User: Which surface does this antibody Fv cover on its target, an HTH cro/C1-type domain-containing protein?

Target: MAKMKIKIDNNIRRLRFDHNEMTQQALAKKVGASRQTINNVESGKYYPSLELAFLIAEALGSNIEEVFTHEKDKVEQ

Starting Fv: VH: QVQLVQSGAEVKKPGSSVKVSCKASGYTFTSDPMSWVRQAPGQGLEWIGGINPATGRANYNAKFQGRVTITVDKSTTTAYMELSSLRSEDTAVYFCARGKKVGDYILWDVWGQGTTVTVSS VL: DIQMTQSPSSLSASVGDRVTITCKASQSIDDYLAWYQQKPGKAPKFLIYAASKLASGVPDRFSGSGSGTDFTLTISSLQPEDFATYFCQQLWIGPFTFGQGTKLEIK

Folding the sequences together gives this model.
């Protein structure tokens, strides 16, 4: 069986701006995470848990597919 | 040196529109948000909205939603704020300010000189 | 919207005095607070960010403190050029609201 991976991008920085120019710290408090966790997710350092992804989308007043997008291309190192 | 230079004073009648410009120089225009603030005579400061010059996307104080449009022209490094359906209570000095990013902080460290808009019949 | 309330609304003081201006947020803004100085007919001048960090070129007689909802600006020894209106601003979340201002006048 071949391993399939997808690349997940996000629009968190854009959506924070669109939603009252919310700071990373303000988003972090809204979702019960650290600012460092939000920064790492926003910058693409790691992917959030499914629970955190839904909380972020709710905090940004957005659908999860608007916040997180994926590409069919395999993940490149 | 970072500068924001605004257009000159305006006298307008109720019901008309005004468009104020803010020419930026001395920094990478697309790197920092630009905000608009007003100050009615003898009053405090009120945030109108802001724009991300890189994306052209604006956000607005709900108080002004529907009457204000904030735009940029990247080629001239100029931001614009247009306020429509003017009323006498819109009489104020209008400022632009850039928001320099330092980590998660936004520093409104440079302001335009202000543009006086007077709305009278 | 986060309301910012300054105290006092006005203050009379003499050169050399120590003055303290307070700013209260209607909800926690951590340390996302700035202070500005404004003289008549001029744009606001940036003084302090992150509640306590001085902007470049601001004299060290200015200091800021606070976190959460309660903040202070202190001028340790007033100079003639310090007579102005001072205001705070929260930068936690838009709309980015300002205090109503504190006018500092010469006694």
């Amino acid at each position: 069986m071949a391993k399939m991976k997808i690349k997940i991008d996000n629009n968190i920085r854009r959506l924070r701006f669109d939603h009252n120019e919310m700071t990373q710290q303000a988003l972090a408090k809204k979702v019960g995470a650290s600012r460092q966790t939000i920064n790492n997710v926003e910058s693409g350092k790691y992917y959030p848990s499914l629970e955190l992804a839904f909380l972020i989308a709710e905090a940004l007043g957005s659908n999860i597919e608007e916040v997180f997008t994926h590409e069919k291309d395999k993940v490149e190192q | 040196q970072v500068q924001l230079v605004q257009s000159g004073a305006e006298v307008k009648k109720p019901g008309s529109s005004v468009k104020v410009s803010c020419k930026a120089s001395g920094y990478t225009f697309t790197s920092d948000p630009m905000s608009w603030v007003r100050q009615a005579p003898g009053q405090g400061l009120e945030w109108i909205g802001g724009i991300n010059p890189a994306t052209g996307r604006a956000n607005y104080n709900a108080k002004f939603q529907g009457r204000v449009t904030i735009t940029v022209d990247k080629s001239t490094t100029t931001a614009y704020m247009e306020l429509s359906s003017l009323r006498s209570e819109d009489t104020a000095v209008y400022f632009c300010a850039r928001g320099k990013k330092v980590g998660d902080y936004i520093l409104w460290d440079v302001w335009g000189q202000g543009t006086t808009v007077t709305v009278s019949s | 919207d986060i309301q910012m309330t300054q105290s006092p609304s006005s203050l009379s003081a003499s050169v050399g005095d120590r003055v303290t201006i307070t700013c209260k947020a209607s909800q926690s803004i951590d340390d996302y607070l700035a202070w500005y100085q404004q003289k008549p007919g001029k744009a606001p001048k940036f003084l302090i960010y992150a509640a306590s960090k001085l902007a470049s070129g601001v004299p060290d007689r200015f200091s800021g403190s606070g976190s959460g909802t309660d903040f202070t600006l202190t001028i340790s020894s007033l100079q003639p050029e310090d007579f102005a209106t001072y205001f705070c601003q929260q930068l936690w979340i838009g709309p980015f609201t300002f205090g109503q201002g504190t006018k500092l006048e010469i006694k």

Expert: It covers a loop, N20 to T23, and the helical surface on either side. One side offers R13, R14, F17 and D18, the other Q24, Q25, A26, K29 and R35. Target residues have no prefix here, while H: and L: mark the binder's heavy and light chains, each numbered sequentially. Every structure and outcome here comes from computation, and none is measured in an experiment.

User: Each mutant is made from the incumbent, the best design so far, and compared with it. What does L:Y32R do?

Expert: It is predicted to bind much more weakly. The tyrosine in CDR-L1 rests against T23 and Q25, and with arginine there is no reliable placement of the binder. A flexible, charged chain may be a poor replacement for the flat ring.

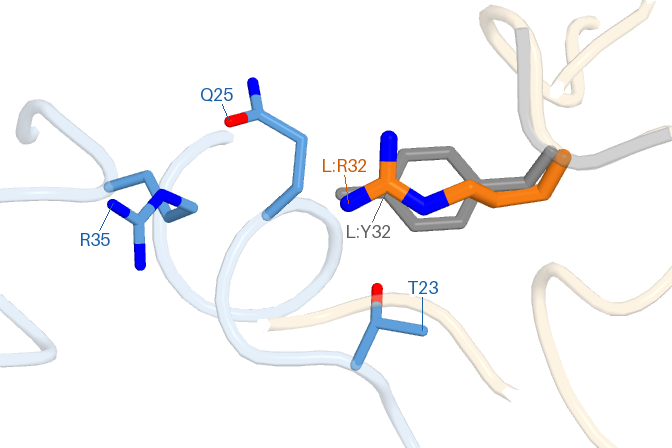
L:Y32R beside T23, Q25 and R35, with the old side chain gray, the new one orange and target residues blue. Here and below, any dashes link polar atoms that lie close in one sampled model; the text follows the consensus of the predictions, so the two can differ.

User: What about H:Y105L?

Expert: That is a large predicted loss. This CDR-H3 tyrosine has no persistent contact with the target, yet the binding arrangement becomes uncertain with leucine. Direct contacts don't explain it, though the ring might support the loop's shape.

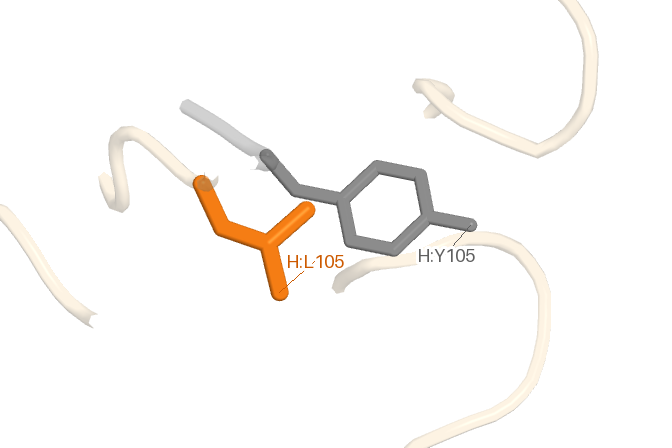
H:Y105L, with no target residue close enough to draw.

User: And H:W108M, in the same loop?

Expert: The calculation disfavors it. Neither tryptophan nor methionine steadily touches the target, and a new contact between H:R57 and F17 offers no obvious reason for a loss. The effect may be indirect.

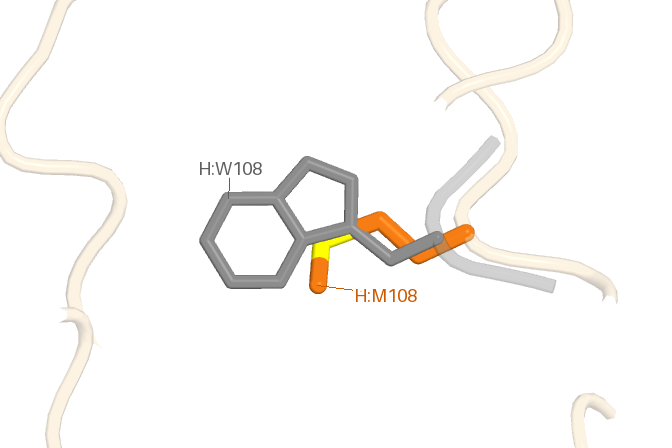
H:W108M, with no target residue within drawing range.

User: How does H:N59D fare?

Expert: This mutant is expected to be a much weaker binder. The CDR-H2 asparagine lies against F17 and hydrogen-bonds to its backbone, whereas the aspartate version cannot be placed with confidence. Aspartate lacks the amide's hydrogen-bond donor and would bring negative charge near D18 and E21, either of which could hurt.

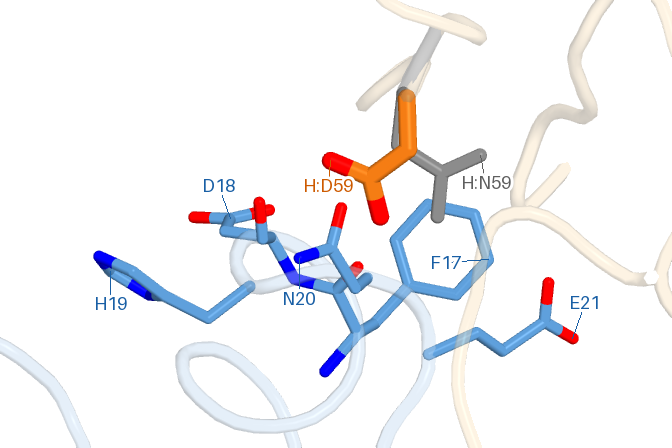
H:N59D laid onto the earlier design's pose, near F17, D18, H19, N20 and E21.

User: What happens with L:I93L?

Expert: It is predicted to bind more weakly. The CDR-L3 isoleucine sits against N20 and M22, and leucine leaves the complex uncertain. The two are equally large and both hydrophobic, so the position of the branch probably matters.

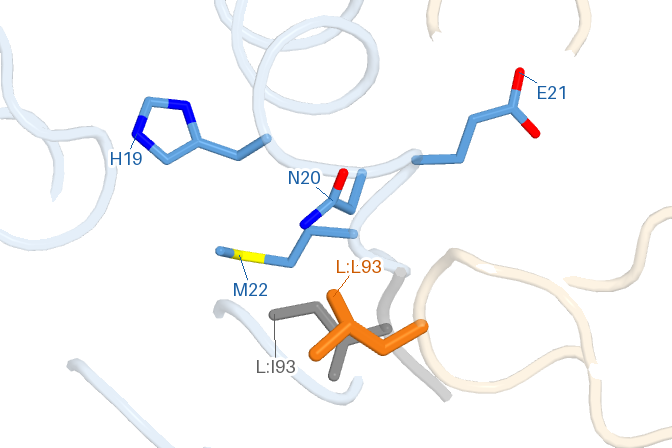
L:I93L with H19, N20, E21 and M22.

User: And H:I106Q?

Expert: It is predicted to bind much more tightly. Isoleucine in CDR-H3 puts a nonpolar surface against E21, while glutamine hydrogen-bonds to it. Giving that carboxylate a polar partner plausibly accounts for the gain, even though H:N59 stops pressing against F17. This mutant becomes the incumbent.

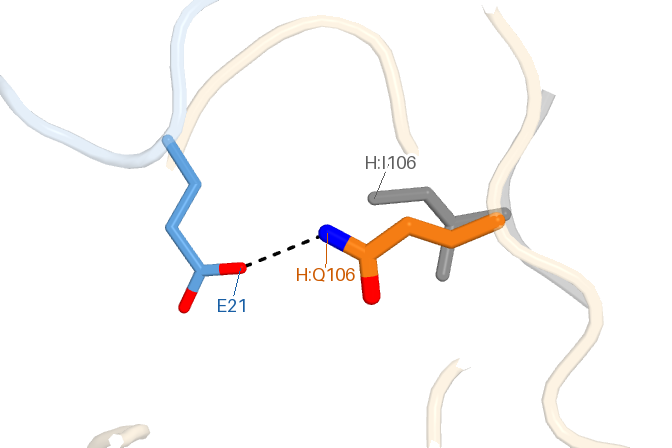
H:I106Q beside E21.

User: With that carried forward, what does H:P33L do?

Expert: Predicted binding is essentially unchanged. Proline and leucine both touch F17 from CDR-H1. Elsewhere, H:R57 and H:N59 settle against F17, while H:R57 fits less closely against D18. These shifts may offset each other, and the incumbent keeps its proline.

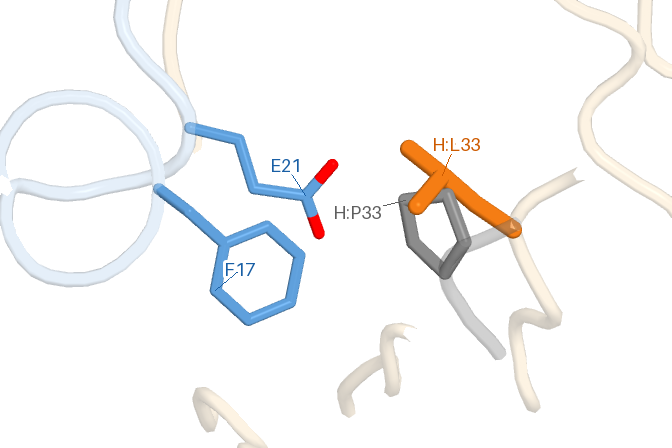
H:P33L with F17 and E21.

User: What about H:R57Q?

Expert: That is a predicted loss. The CDR-H2 arginine touches D18 and forms a salt bridge with it, despite sitting near the positive R14. Glutamine removes that repulsion, contacts R14 and F17, and hydrogen-bonds to D18. The salt bridge seems to be worth more than those replacements.

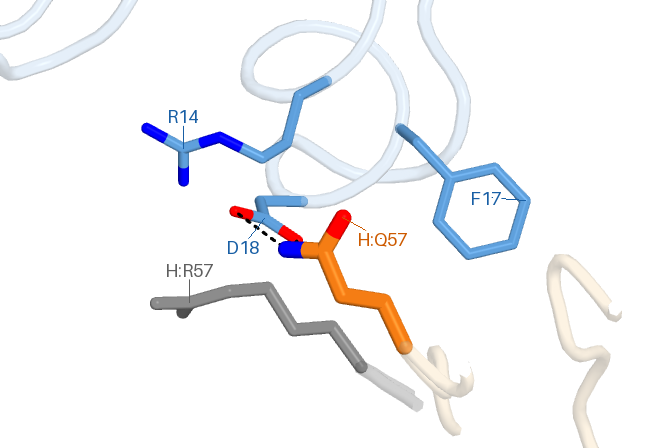
H:R57Q among R14, F17 and D18.

User: How does L:D30R compare?

Expert: The calculation strongly disfavors it. This CDR-L1 aspartate hydrogen-bonds to Q25 in the incumbent, and in the starting design it also pairs with K29. Arginine yields no trustworthy pose, perhaps because it brings positive charge toward that lysine.

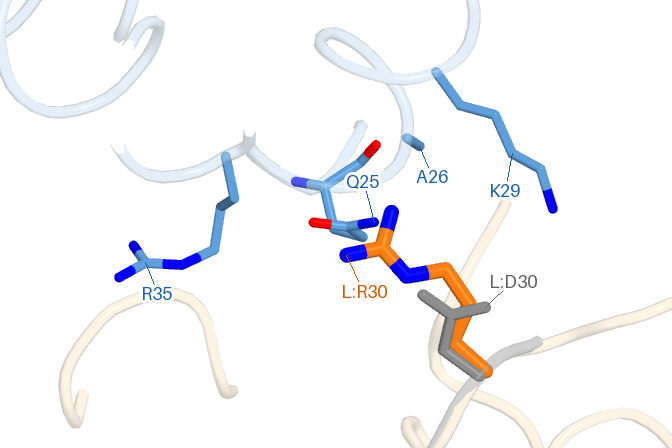
L:D30R laid onto the earlier design's pose, near Q25, A26, K29 and R35.

User: And H:I51Y?

Expert: It is expected to be a much weaker binder. The CDR-H2 isoleucine only grazes F17, and tyrosine finds no lasting contact. H:R57 and H:N59 gain packing against F17, but H:P33 loses it, and the hydrogen bond from H:Q106 to E21 disappears. H:K101 also leaves the vicinity of the like-charged R13. The bulky ring probably rearranges its neighbours.

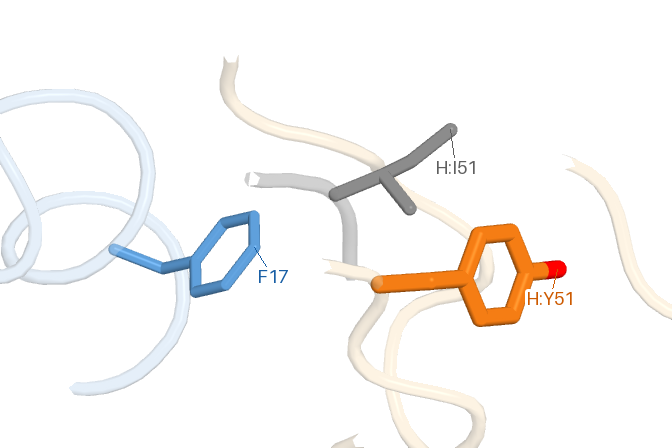
H:I51Y near F17.

User: What does L:Y32D give?

Expert: A large predicted loss. The ring that lies against T23 and Q25 is gone, and the binder has no dependable placement. Since both charges are disfavored here, the missing aromatic surface is a likelier cause than the sign of the charge.

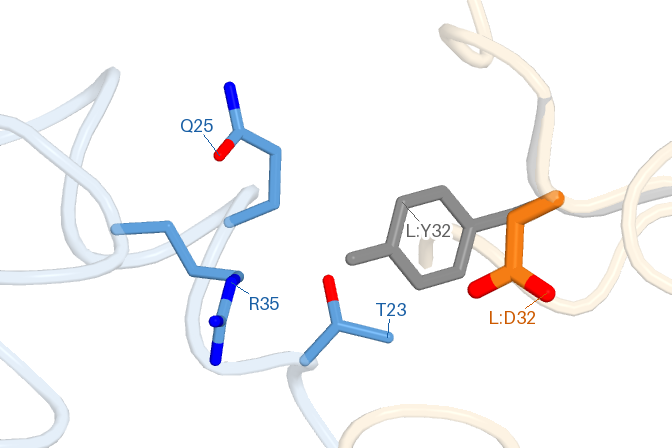
L:Y32D laid onto the earlier design's pose, near T23, Q25 and R35.

User: What about L:Y32R now that H:I106Q is present?

Expert: Again it is predicted to bind much more weakly. This time there is a pose to inspect, and arginine merely brushes T23 and Q25, where tyrosine makes close contact. L:D30 loses its hydrogen bond to Q25, and L:W92 its backbone-to-backbone bond with T23. Farther away, H:R57 loses packing against D18 and H:N59 gains it against F17. The tyrosine appears to help seat the surrounding light-chain residues.

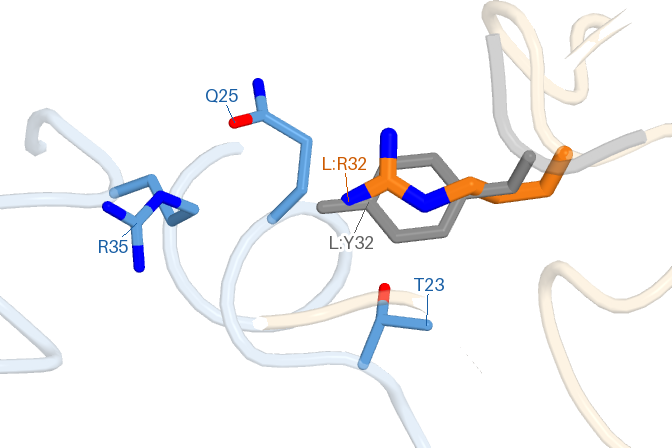
L:Y32R with T23, Q25 and R35.

User: How does H:I51W fare?

Expert: It is strongly disfavored by the calculation. Isoleucine's faint touch on F17 gives way to no consistent contact. H:T55 and H:N59 move against F17, but H:P33 leaves it and H:Q106 loses its bond to E21. Tyrosine causes those same losses, which suggests that a large ring here distorts the binding site.

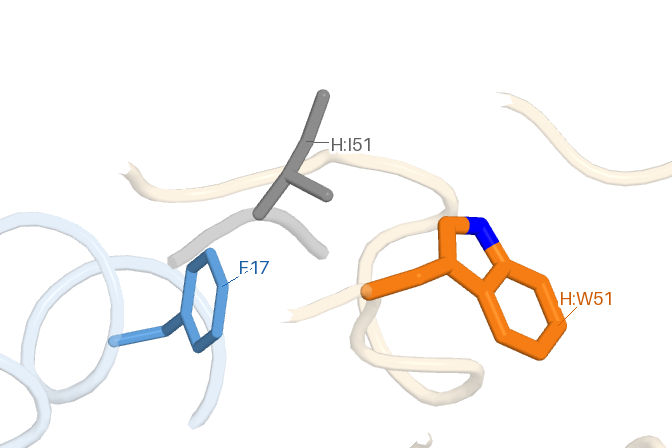
H:I51W near F17.

User: And L:W92L?

Expert: That is a large predicted gain. Like tryptophan, leucine in CDR-L3 lies against Q25, A26 and K29 and hydrogen-bonds to T23 through its backbone. The visible difference is that L:D30 now nestles against Q25. A smaller side chain may fit this helix more comfortably, but such similar contacts don't explain the size of the gain. The incumbent now carries H:I106Q/L:W92L.

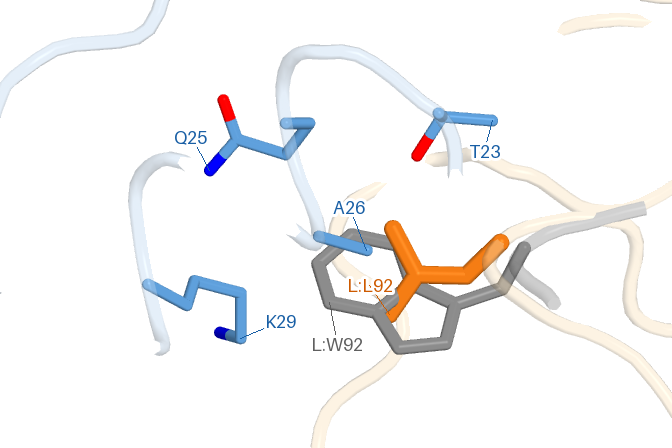
L:W92L with T23, Q25, A26 and K29.

User: What does H:G50W do to it?

Expert: The mutant is predicted to bind much more weakly. Glycine in CDR-H2 scarcely reaches F17 and E21. Tryptophan presses against both, but H:Q106 loses its hydrogen bond to E21, so the added bulk probably displaces a more valuable interaction.

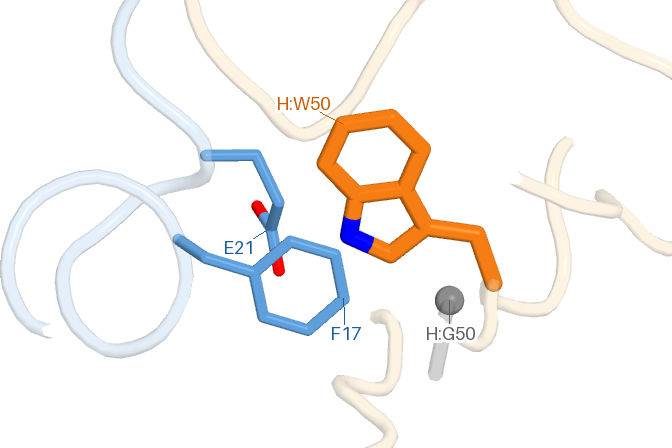
H:G50W beside F17 and E21.

User: What about L:G94Y?

Expert: It is expected to be a far weaker binder. This CDR-L3 glycine makes a backbone-to-backbone hydrogen bond with N20, and no convincing pose emerges with tyrosine. So close an approach may depend on glycine's small size or its backbone freedom.

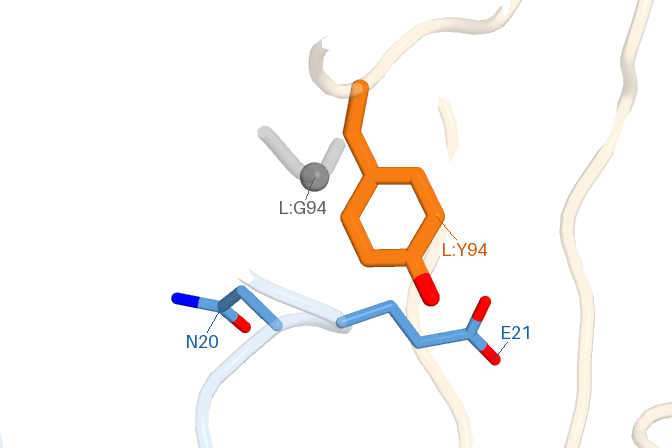
L:G94Y near N20 and E21.

User: And H:G50L?

Expert: It is a predicted loss, though a smaller one than with tryptophan. Leucine also turns glycine's marginal contact with F17 and E21 into close packing, and again the bond between H:Q106 and E21 is lost. The space left by glycine seems to make that bond possible.

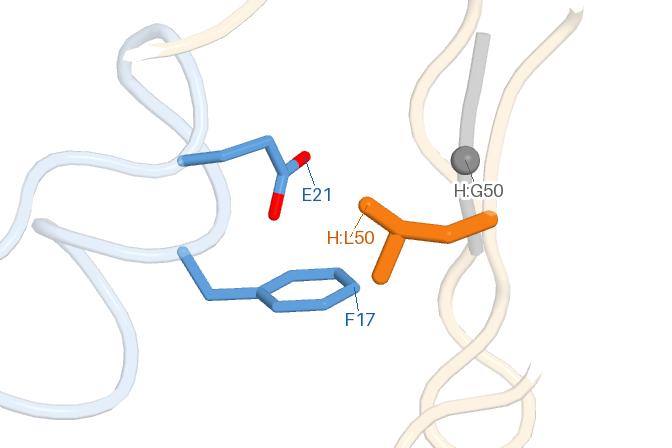
H:G50L beside F17 and E21.

User: Which design comes out best, and what does this target want from a binder?

Expert: The best is H:I106Q/L:W92L, which has a confidently modelled interface and is predicted to bind much more tightly than the starting Fv.

Its sequence: VH: QVQLVQSGAEVKKPGSSVKVSCKASGYTFTSDPMSWVRQAPGQGLEWIGGINPATGRANYNAKFQGRVTITVDKSTTTAYMELSSLRSEDTAVYFCARGKKVGDYQLWDVWGQGTTVTVSS VL: DIQMTQSPSSLSASVGDRVTITCKASQSIDDYLAWYQQKPGKAPKFLIYAASKLASGVPDRFSGSGSGTDFTLTISSLQPEDFATYFCQQLLIGPFTFGQGTKLEIK

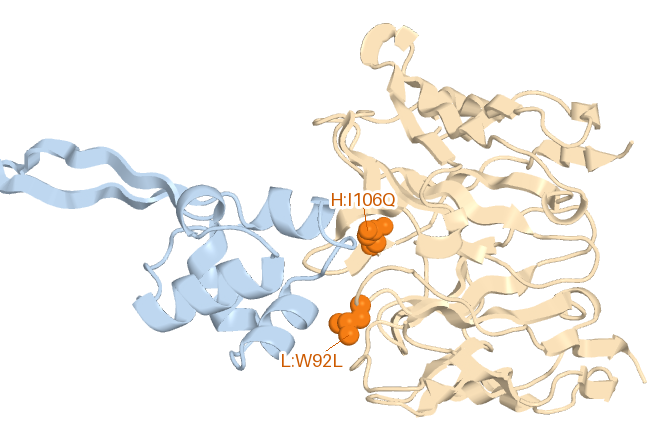
The whole final complex, with the target pale blue, the binder pale orange and the side chains of H:I106Q/L:W92L as orange spheres.

At the target's loop, the predictions favor a hydrogen-bonding partner for E21, supplied by glutamine at H:106. In the final model H:N59 also bonds to E21 and to the backbone of F17, while L:F96 lies against E21. Isoleucine at L:93 and glycine at L:94 suit the stretch around N20.

Along T23 to K29, they favor tyrosine at L:32, leucine over tryptophan at L:92, and aspartate at L:30 to meet Q25 and K29. On the other side, they prefer arginine at H:57 opposite D18, and accept proline or leucine at H:33 against F17. H:N52 also touches F17, and H:D104 bonds to the backbone of Q24 and Q25, but no substitution tests either.

The predictions disfavor bulk at H:50 and L:94, aromatic rings at H:51, either charge at L:32, a positive charge at L:30 and an acid at H:59. They also favor keeping H:Y105 and H:W108, although neither steadily touches the target. Extra packing around F17 is consistently a poor predicted trade when it costs the hydrogen bond from H:Q106 to E21.